Antibody Fv design against a Leisingera cupin domain protein

The target is the (S)-ureidoglycine aminohydrolase cupin domain-containing protein from Leisingera.

Target sequence: MTDSRLAEGPHFTRRAADAEIRAQLSNWEIWECKEPDFSYTYDQSVTLHVNQGAATLAFSDGSSVDLLQGDVLTIRKGISADWTIPDGIQNSYELHND

Starting Fv, numbered sequentially along each chain: VH: EVQLVESGGGLVQPGGSLRLSCAASGFTFDDYYMNWVRQAPGKGLEWVSYILLSGITTYYADSVKGRFTISRDNAKNSLYLQMNSLRAEDTAVYYCARQPAGGPFSRWFDHWGQGTLVTVSS VL: DIQLTQSPSSLSASVGDRVTITCQASQDSGSKLNWYQQKPGKAPKLLIYDTNKLHTGVPSRFSGSGSGTDFTFTISSLQPEDIATYYCQQYQYGGPFTFGGGTKVEIK

The two are predicted to dock like this:
Amino acid sequence: MTDSRLAEGPHFTRRAADAEIRAQLSNWEIWECKEPDFSYTYDQSVTLHVNQGAATLAFSDGSSVDLLQGDVLTIRKGISADWTIPDGIQNSYELHND
Amino acid sequence: EVQLVESGGGLVQPGGSLRLSCAASGFTFDDYYMNWVRQAPGKGLEWVSYILLSGITTYYADSVKGRFTISRDNAKNSLYLQMNSLRAEDTAVYYCARQPAGGPFSRWFDHWGQGTLVTVSS
Amino acid sequence: DIQLTQSPSSLSASVGDRVTITCQASQDSGSKLNWYQQKPGKAPKLLIYDTNKLHTGVPSRFSGSGSGTDFTFTISSLQPEDIATYYCQQYQYGGPFTFGGGTKVEIK
């Protein structure tokens, strides 16, 4: 089945949540943010699921990705992102041991 | 000016209960995570609990799980700690502390109240 | 859980001295480290966040550095108002916030 939310970049993969991810969300830490924009440098890879809200990430390599509710984003370490959050976001996330 | 004012501390017997409050002003309260951190007399700092922006998601130190309940009322700019089944080792000054919610790893307490003393003694 | 070991537990120095405090994490969680000042009878106050960033209004004589498990806090020229206990603090994913045991700084 084709994933209409799949997008790839050098340091990210966005995909639609599958049943396996949704089953794990209760074990993941929740993060909430109402700050309209911020920058962050990823020294550790992260996988996040958008529980509510939306965002756009602009990466330091010139690539970008949008996030909608139900998206799963893996950000691989070694990149910075400028987040834009128009109306708050809540994510469940898991850090990679890398 | 950011202000956090704790209240509700006092003397209580083991097994008793207290409810702490923290009144916030000078900032948009519901844009911040809120924390309780305690300090036993003559000892270091120990994190107790925090609560996310909406008040639905909460986290607790193992030493207080099942006995303490953190809550917030964003309409009243207030943070609470309901403490039940109190023990002697819960004796401490309890601080209310503000945590920025920008970025997934904003993990510091940028403003603290002056604290309220809880004494648990027979 | 991460444990933070501060060294030394106390020190005495003269006004104008360089003071160095270390904080060692029991494991590298990838997390940054924060530093707080607590003066006698007062609440803690944030000085340094994200290992090396000065909080707003903090004098430039305070600094932080480090990575992995080894972190350092420095006062470049100790002032009389710097008498306090200093705490390091870190967060581990899924775990508690953890504070070091504190370093008490006094003037000779």

All structures and binding outcomes here are predictions from a modeled interface, not measurements.

The first candidate is VL Y93→F. The tyrosine hydrogen bonds to the backbone of target E29 and Y93 and lies against both, as well as target E94 and L95. Once the mutation is introduced, the predicted interaction weakens. The complex cannot be placed reliably, so the lost hydroxyl is only a plausible cause. The starting design stays.

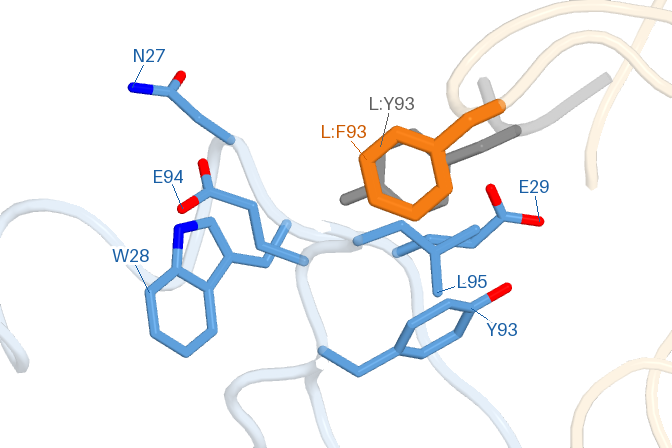
VL Y93→F near target E29 and Y93 to L95, with the old side chain gray, the new one orange and target residues blue. Here and below, any dashes link polar atoms that lie close in one sampled model; the description keeps to bonds found in a majority of the models.

VH A101→S changes a CDR-H3 alanine that grazes target W31, E32 and C33. In predicted binding, it improves on the starting design. The serine's backbone hydrogen bonds to target W31, which may steady the loop, although VH D30 loses its salt bridge to target K34. The mutation is carried forward.

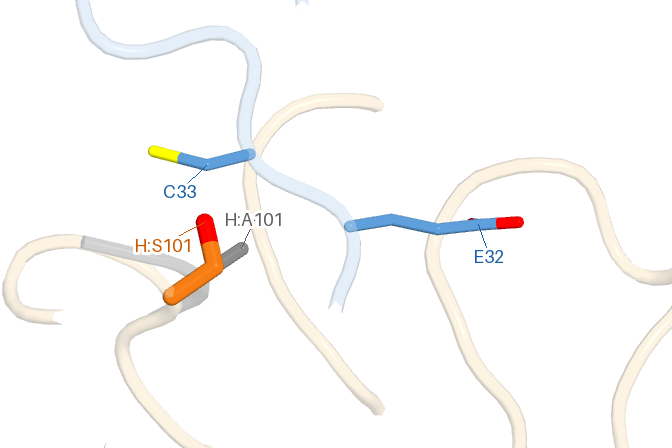
VH A101→S beside target E32 and C33.

VL Y91→S replaces a CDR-L3 tyrosine that rests on target E29 and hydrogen bonds to it. With this mutation, the modeled hold on the target loosens. Serine keeps no stable contact, and VL Y93 loses its hydrogen bonds too, suggesting that the larger residue supports its neighbor.

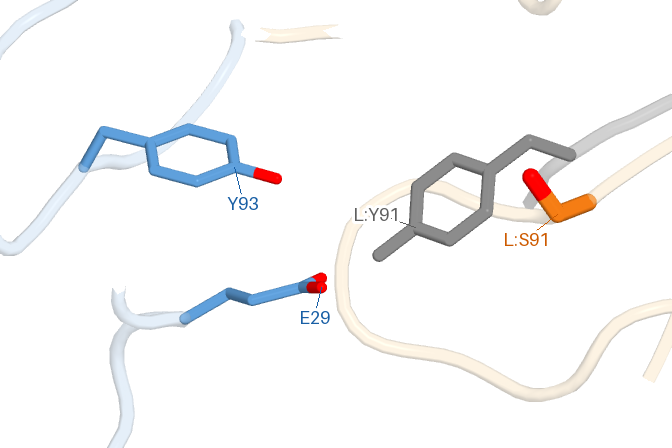
VL Y91→S with target E29 and Y93.

VH Y50→H + VL Y91→L alters two tyrosines at target E29, the first now only brushing it and the second hydrogen bonded to it. The model says the pair greatly weakens the interface. Histidine makes no lasting contact and leucine hardly reaches E29. VH Y59 loses its bond to target I30, while the VL G30 backbone gains one to target Q44. Depriving E29 of a polar partner probably contributes, but neither mutation is isolated.

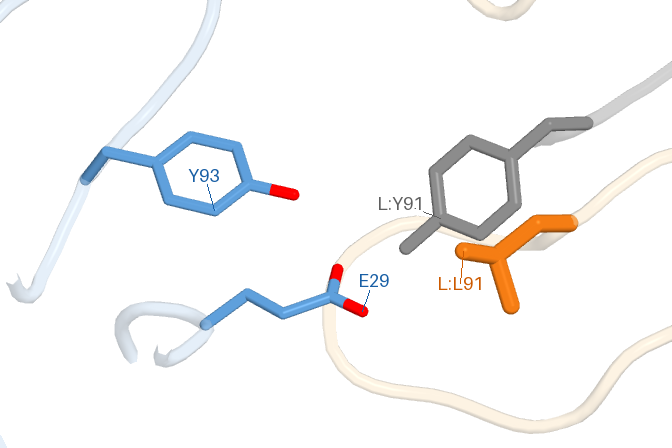
VL Y91→L with target E29 and Y93.

VH G103→S + VL G94→L replaces two glycines, the first skimming target W31 and F38, the second bonding through its backbone to target E29. With both in place, the target is predicted to be engaged far worse than by the best design so far. Serine meets target F38 and Y40, which VH P104 leaves. Leucine lies against E29, but the hydrogen bonds from VL positions 91 and 94 disappear. The added side chains may crowd the loops.

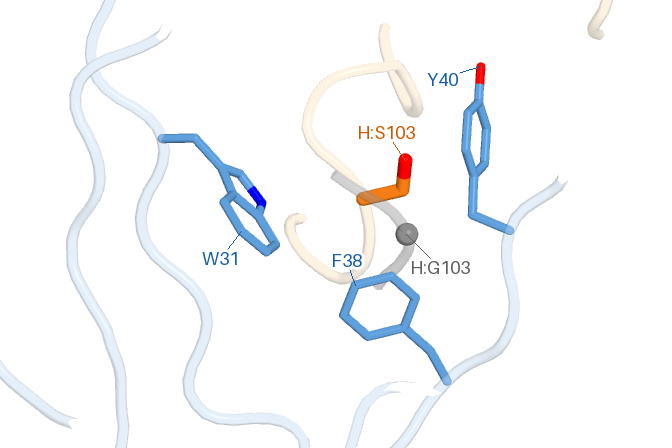
VH G103→S among target W31, F38 and Y40.

VH F105→Y adds a hydroxyl to a CDR-H3 ring nestled among target Y40, Y42, V46, Y93 and L95. Once it is introduced, the computed interaction weakens. Tyrosine touches the same residues, so the contacts offer no explanation, though burying a hydroxyl in this largely hydrophobic patch may be costly.

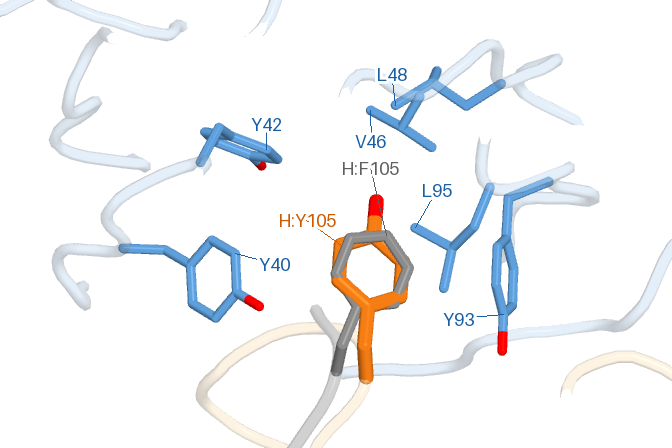
VH F105→Y among target Y40, Y42, V46, Y93 and L95.

VL Y91→I swaps the tyrosine bonded to target E29 for a branched hydrophobic residue. In predicted binding, this is a step backward from the best design so far. Isoleucine finds no stable contact, and VL Y93 loses its bond to the E29 backbone. Hydrophobic bulk alone seems insufficient beside this carboxylate.

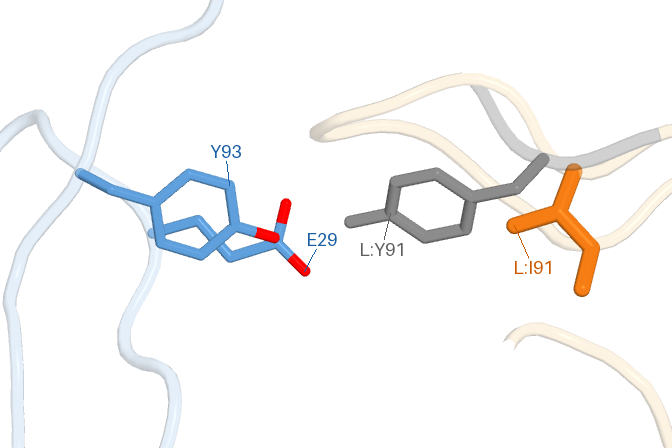
VL Y91→I with target E29 and Y93.

The next candidate is VH Y33→W + VL Y93→F. VH Y33 lies on target E32 and bonds to its backbone, as VL Y93 does with target E29 and Y93. With the pair, the predicted hold loosens. Tryptophan keeps the backbone bond and leans on target W31, while phenylalanine keeps its packing without the hydrogen bonds. That loss is a likely cause, and the tryptophan's own effect is unknown.

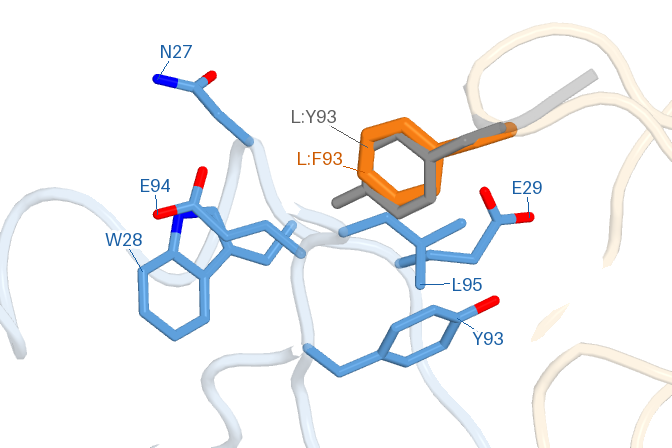
VL Y93→F near target E29, Y93, E94 and L95.

VH L52→F + VH Y59→H changes CDR-H2, where the leucine sits against target I30 and E32 and the tyrosine bonds to the I30 backbone. The model says the interface weakens sharply. No dependable arrangement of the complex emerges, so contacts cannot show which mutation is responsible.

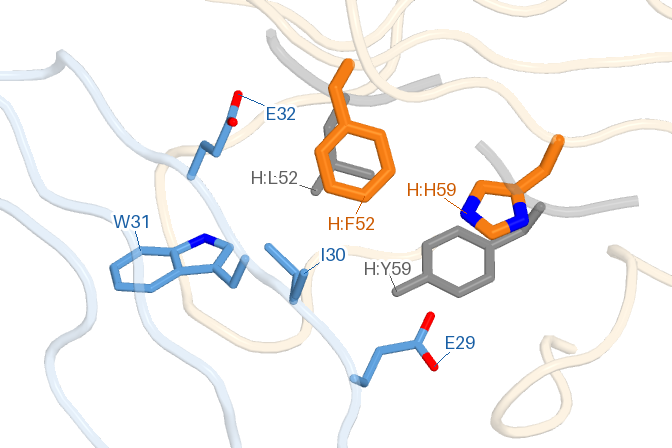
VH L52→F + VH Y59→H along target E29 to E32.

VH D30→T removes a CDR-H1 charge that now only grazes target K34. With it in place, modeled engagement is worse than in the best design so far. Threonine also just brushes K34, and VH P104 loses contact with target Y40. The aspartate may offer useful attraction to the lysine even without a salt bridge.

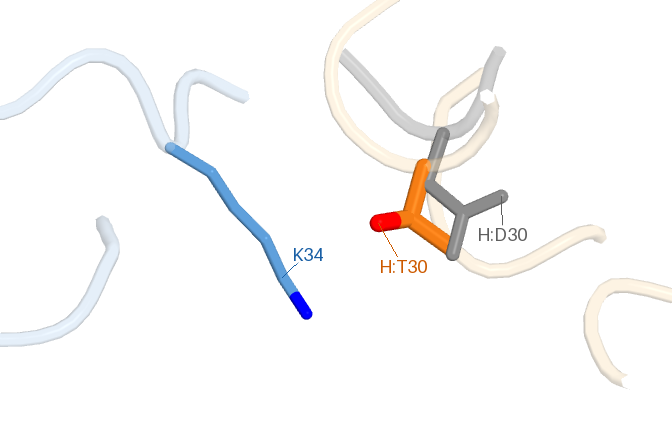
VH D30→T beside target K34.

VL Y93→F is tried alone again, now on the design carrying VH S101, removing the hydroxyl from the ring that bonds to the target backbone at E29 and Y93. Once it is introduced, the predicted interaction weakens. Phenylalanine still covers target Y93, E94 and L95 but loses E29 and the hydrogen bonds, and VH Y59 loses its bond to target I30. The hydroxyl appears to anchor the ring.

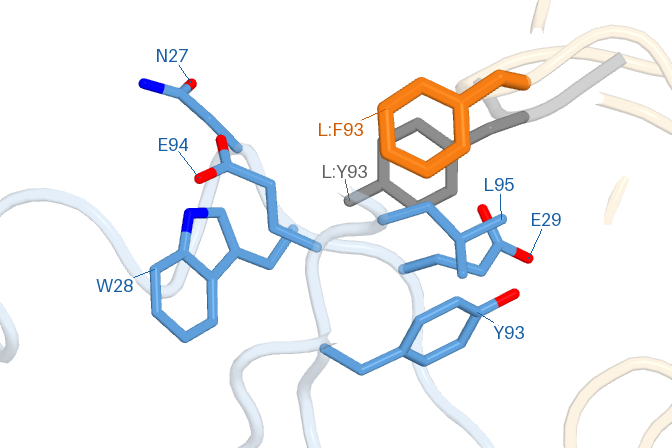
VL Y93→F with target N27 to E29 and Y93 to L95.

VH S54→H replaces a CDR-H2 serine that hydrogen bonds to target E32 through both backbone and side chain. In predicted binding, it is a large step backward. Histidine forms neither bond and only skims target E32 and K34, probably because its ring is too big for the geometry serine adopts.

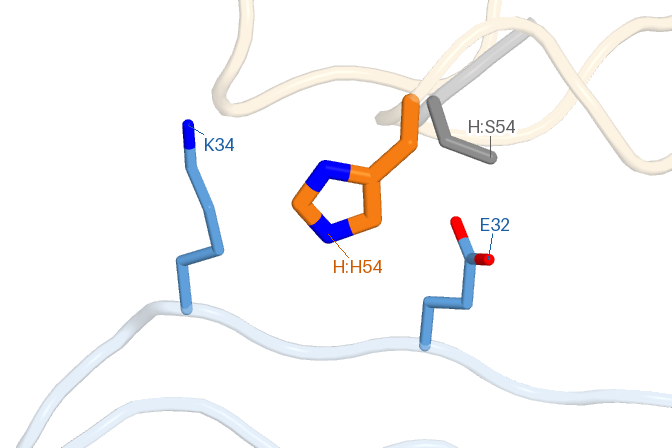
VH S54→H beside target E32 and K34.

VH Y59→M + VL G30→N changes the tyrosine bonded to the target I30 backbone and a CDR-L1 glycine that brushes target Q44. With the pair, the predicted hold tightens greatly. Methionine has no stable contact, asparagine still only brushes Q44, and VH F105 loses contact with target Y42 and V46. The contacts do not explain the gain, and neither mutation can be credited alone. Both are carried forward with VH S101.

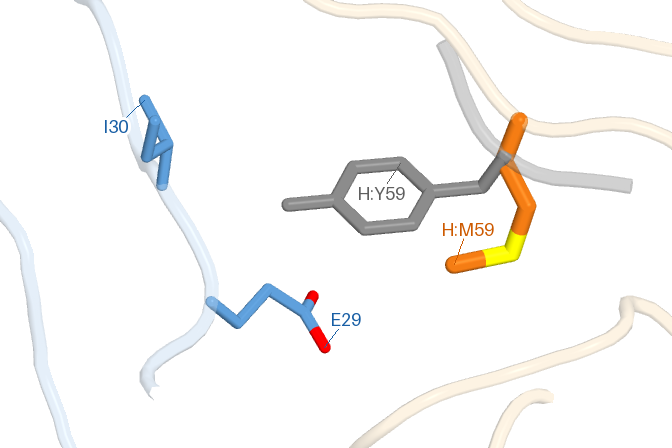
VH Y59→M near target E29 and I30.

VL Y91→R puts a positive charge in place of the tyrosine bonded to target E29. The model says the interface is about as strong as before. Arginine forms a salt bridge with E29, and VH F105 regains target Y42. A long side chain that pairs with the carboxylate can apparently stand in for tyrosine, but the mutation is not kept.

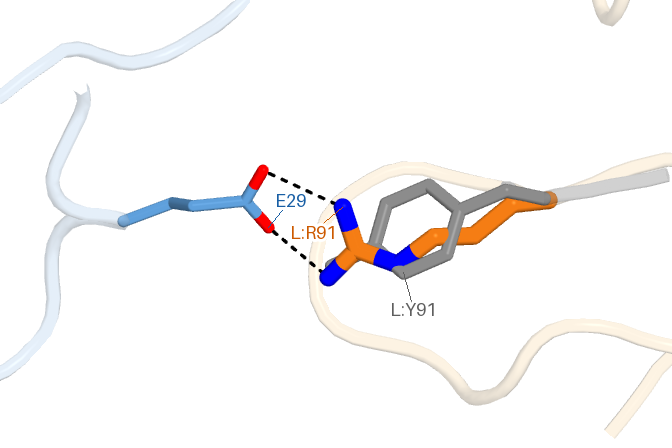
VL Y91→R beside target E29.

VH G102→K + VL G95→D replaces glycines in light contact with the target, the first at C33 and E35, the second at E29. With both in place, predicted engagement is worse than in the best design so far. Lysine lies along target E35 and F38, aspartate has no stable contact, and VH P104 trades target Y40 for Y93. Repulsion from E29 or lost glycine flexibility could be responsible.

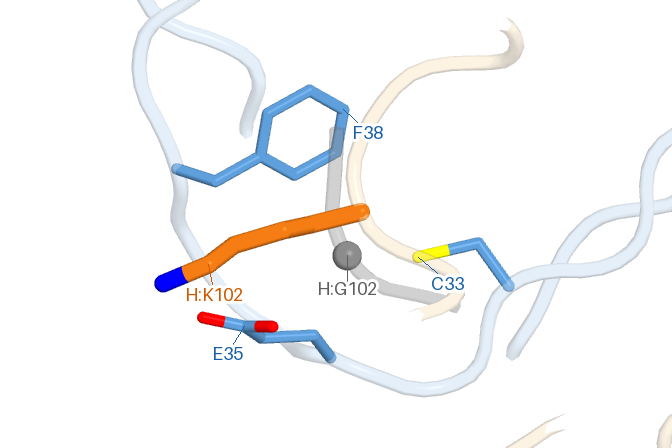
VH G102→K near target C33, E35 and F38.

VH S101→H enlarges the residue whose backbone bonds to target W31. Once it is introduced, the computed interaction stays at about the same strength. Histidine instead rests on target E35 and hydrogen bonds to it, seemingly an even trade. Serine stays.

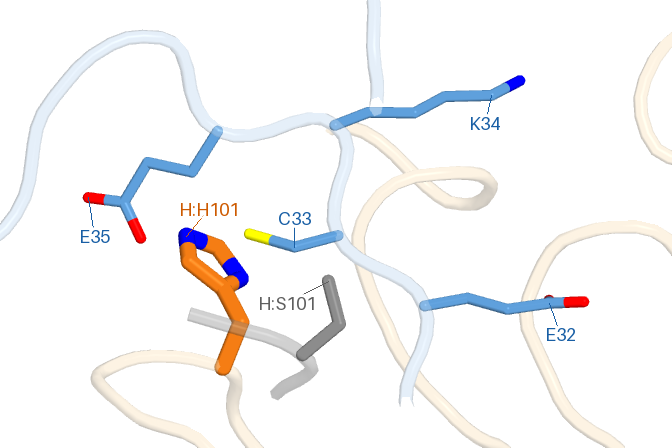
VH S101→H along target E32 to E35.

VH S54→H + VL Y91→K changes the serine bonded to target E32 and the tyrosine bonded to target E29. In predicted binding, the pair is a step backward from the best design so far. Lysine forms a salt bridge with E29, while histidine again loses the E32 bonds. Given its earlier result alone, histidine is the likelier cause.

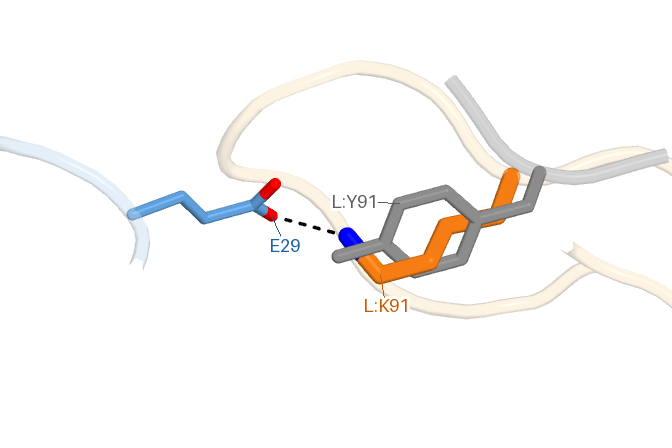
VL Y91→K beside target E29.

The best design overall carries VH A101→S + VH Y59→M + VL G30→N. It is predicted to bind far better than the start, and its interface is modeled with confidence.

Final Fv: VH: EVQLVESGGGLVQPGGSLRLSCAASGFTFDDYYMNWVRQAPGKGLEWVSYILLSGITTMYADSVKGRFTISRDNAKNSLYLQMNSLRAEDTAVYYCARQPSGGPFSRWFDHWGQGTLVTVSS VL: DIQLTQSPSSLSASVGDRVTITCQASQDSNSKLNWYQQKPGKAPKLLIYDTNKLHTGVPSRFSGSGSGTDFTFTISSLQPEDIATYYCQQYQYGGPFTFGGGTKVEIK

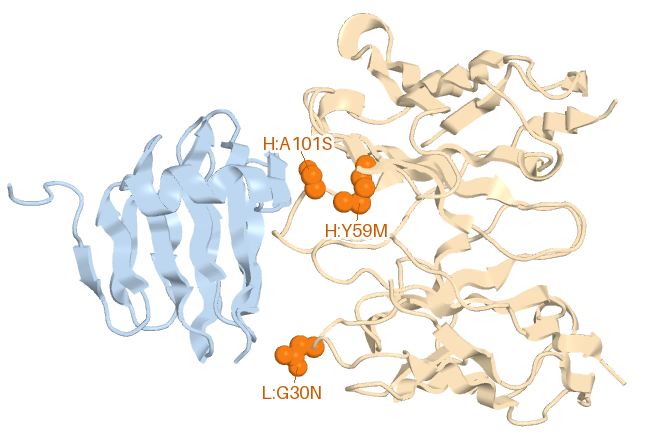
The final complex, with the target pale blue, the binder pale orange and side chains that differ from the start as orange spheres.

The predictions favor a binder that hydrogen bonds along the target strand from E29 to C33. Around E29, they favor tyrosine at VL 93, the backbone bond of VL G94, and a long polar partner at VL 91, either tyrosine or arginine. Around E32, the small VH S54 supplies hydrogen bonds, supported by VH Y33, L52 and L53. Serine and histidine do about equally well at VH 101. The hydrophobic patch of target W31, F38, Y40, Y93 and L95 is covered by the nonpolar rings of VH P104 and F105, and VL K32 pairs with target D43. VH M59 and VL N30 are favored together, for reasons the contacts do not reveal.

The predictions argue against removing the hydroxyl at VL 93, adding one at VH 105, placing short or aliphatic residues at VL 91, and using histidine at VH 54 or threonine at VH 30. Replacing the CDR-H3 and CDR-L3 glycines is also disfavored, though that evidence comes only from paired mutations.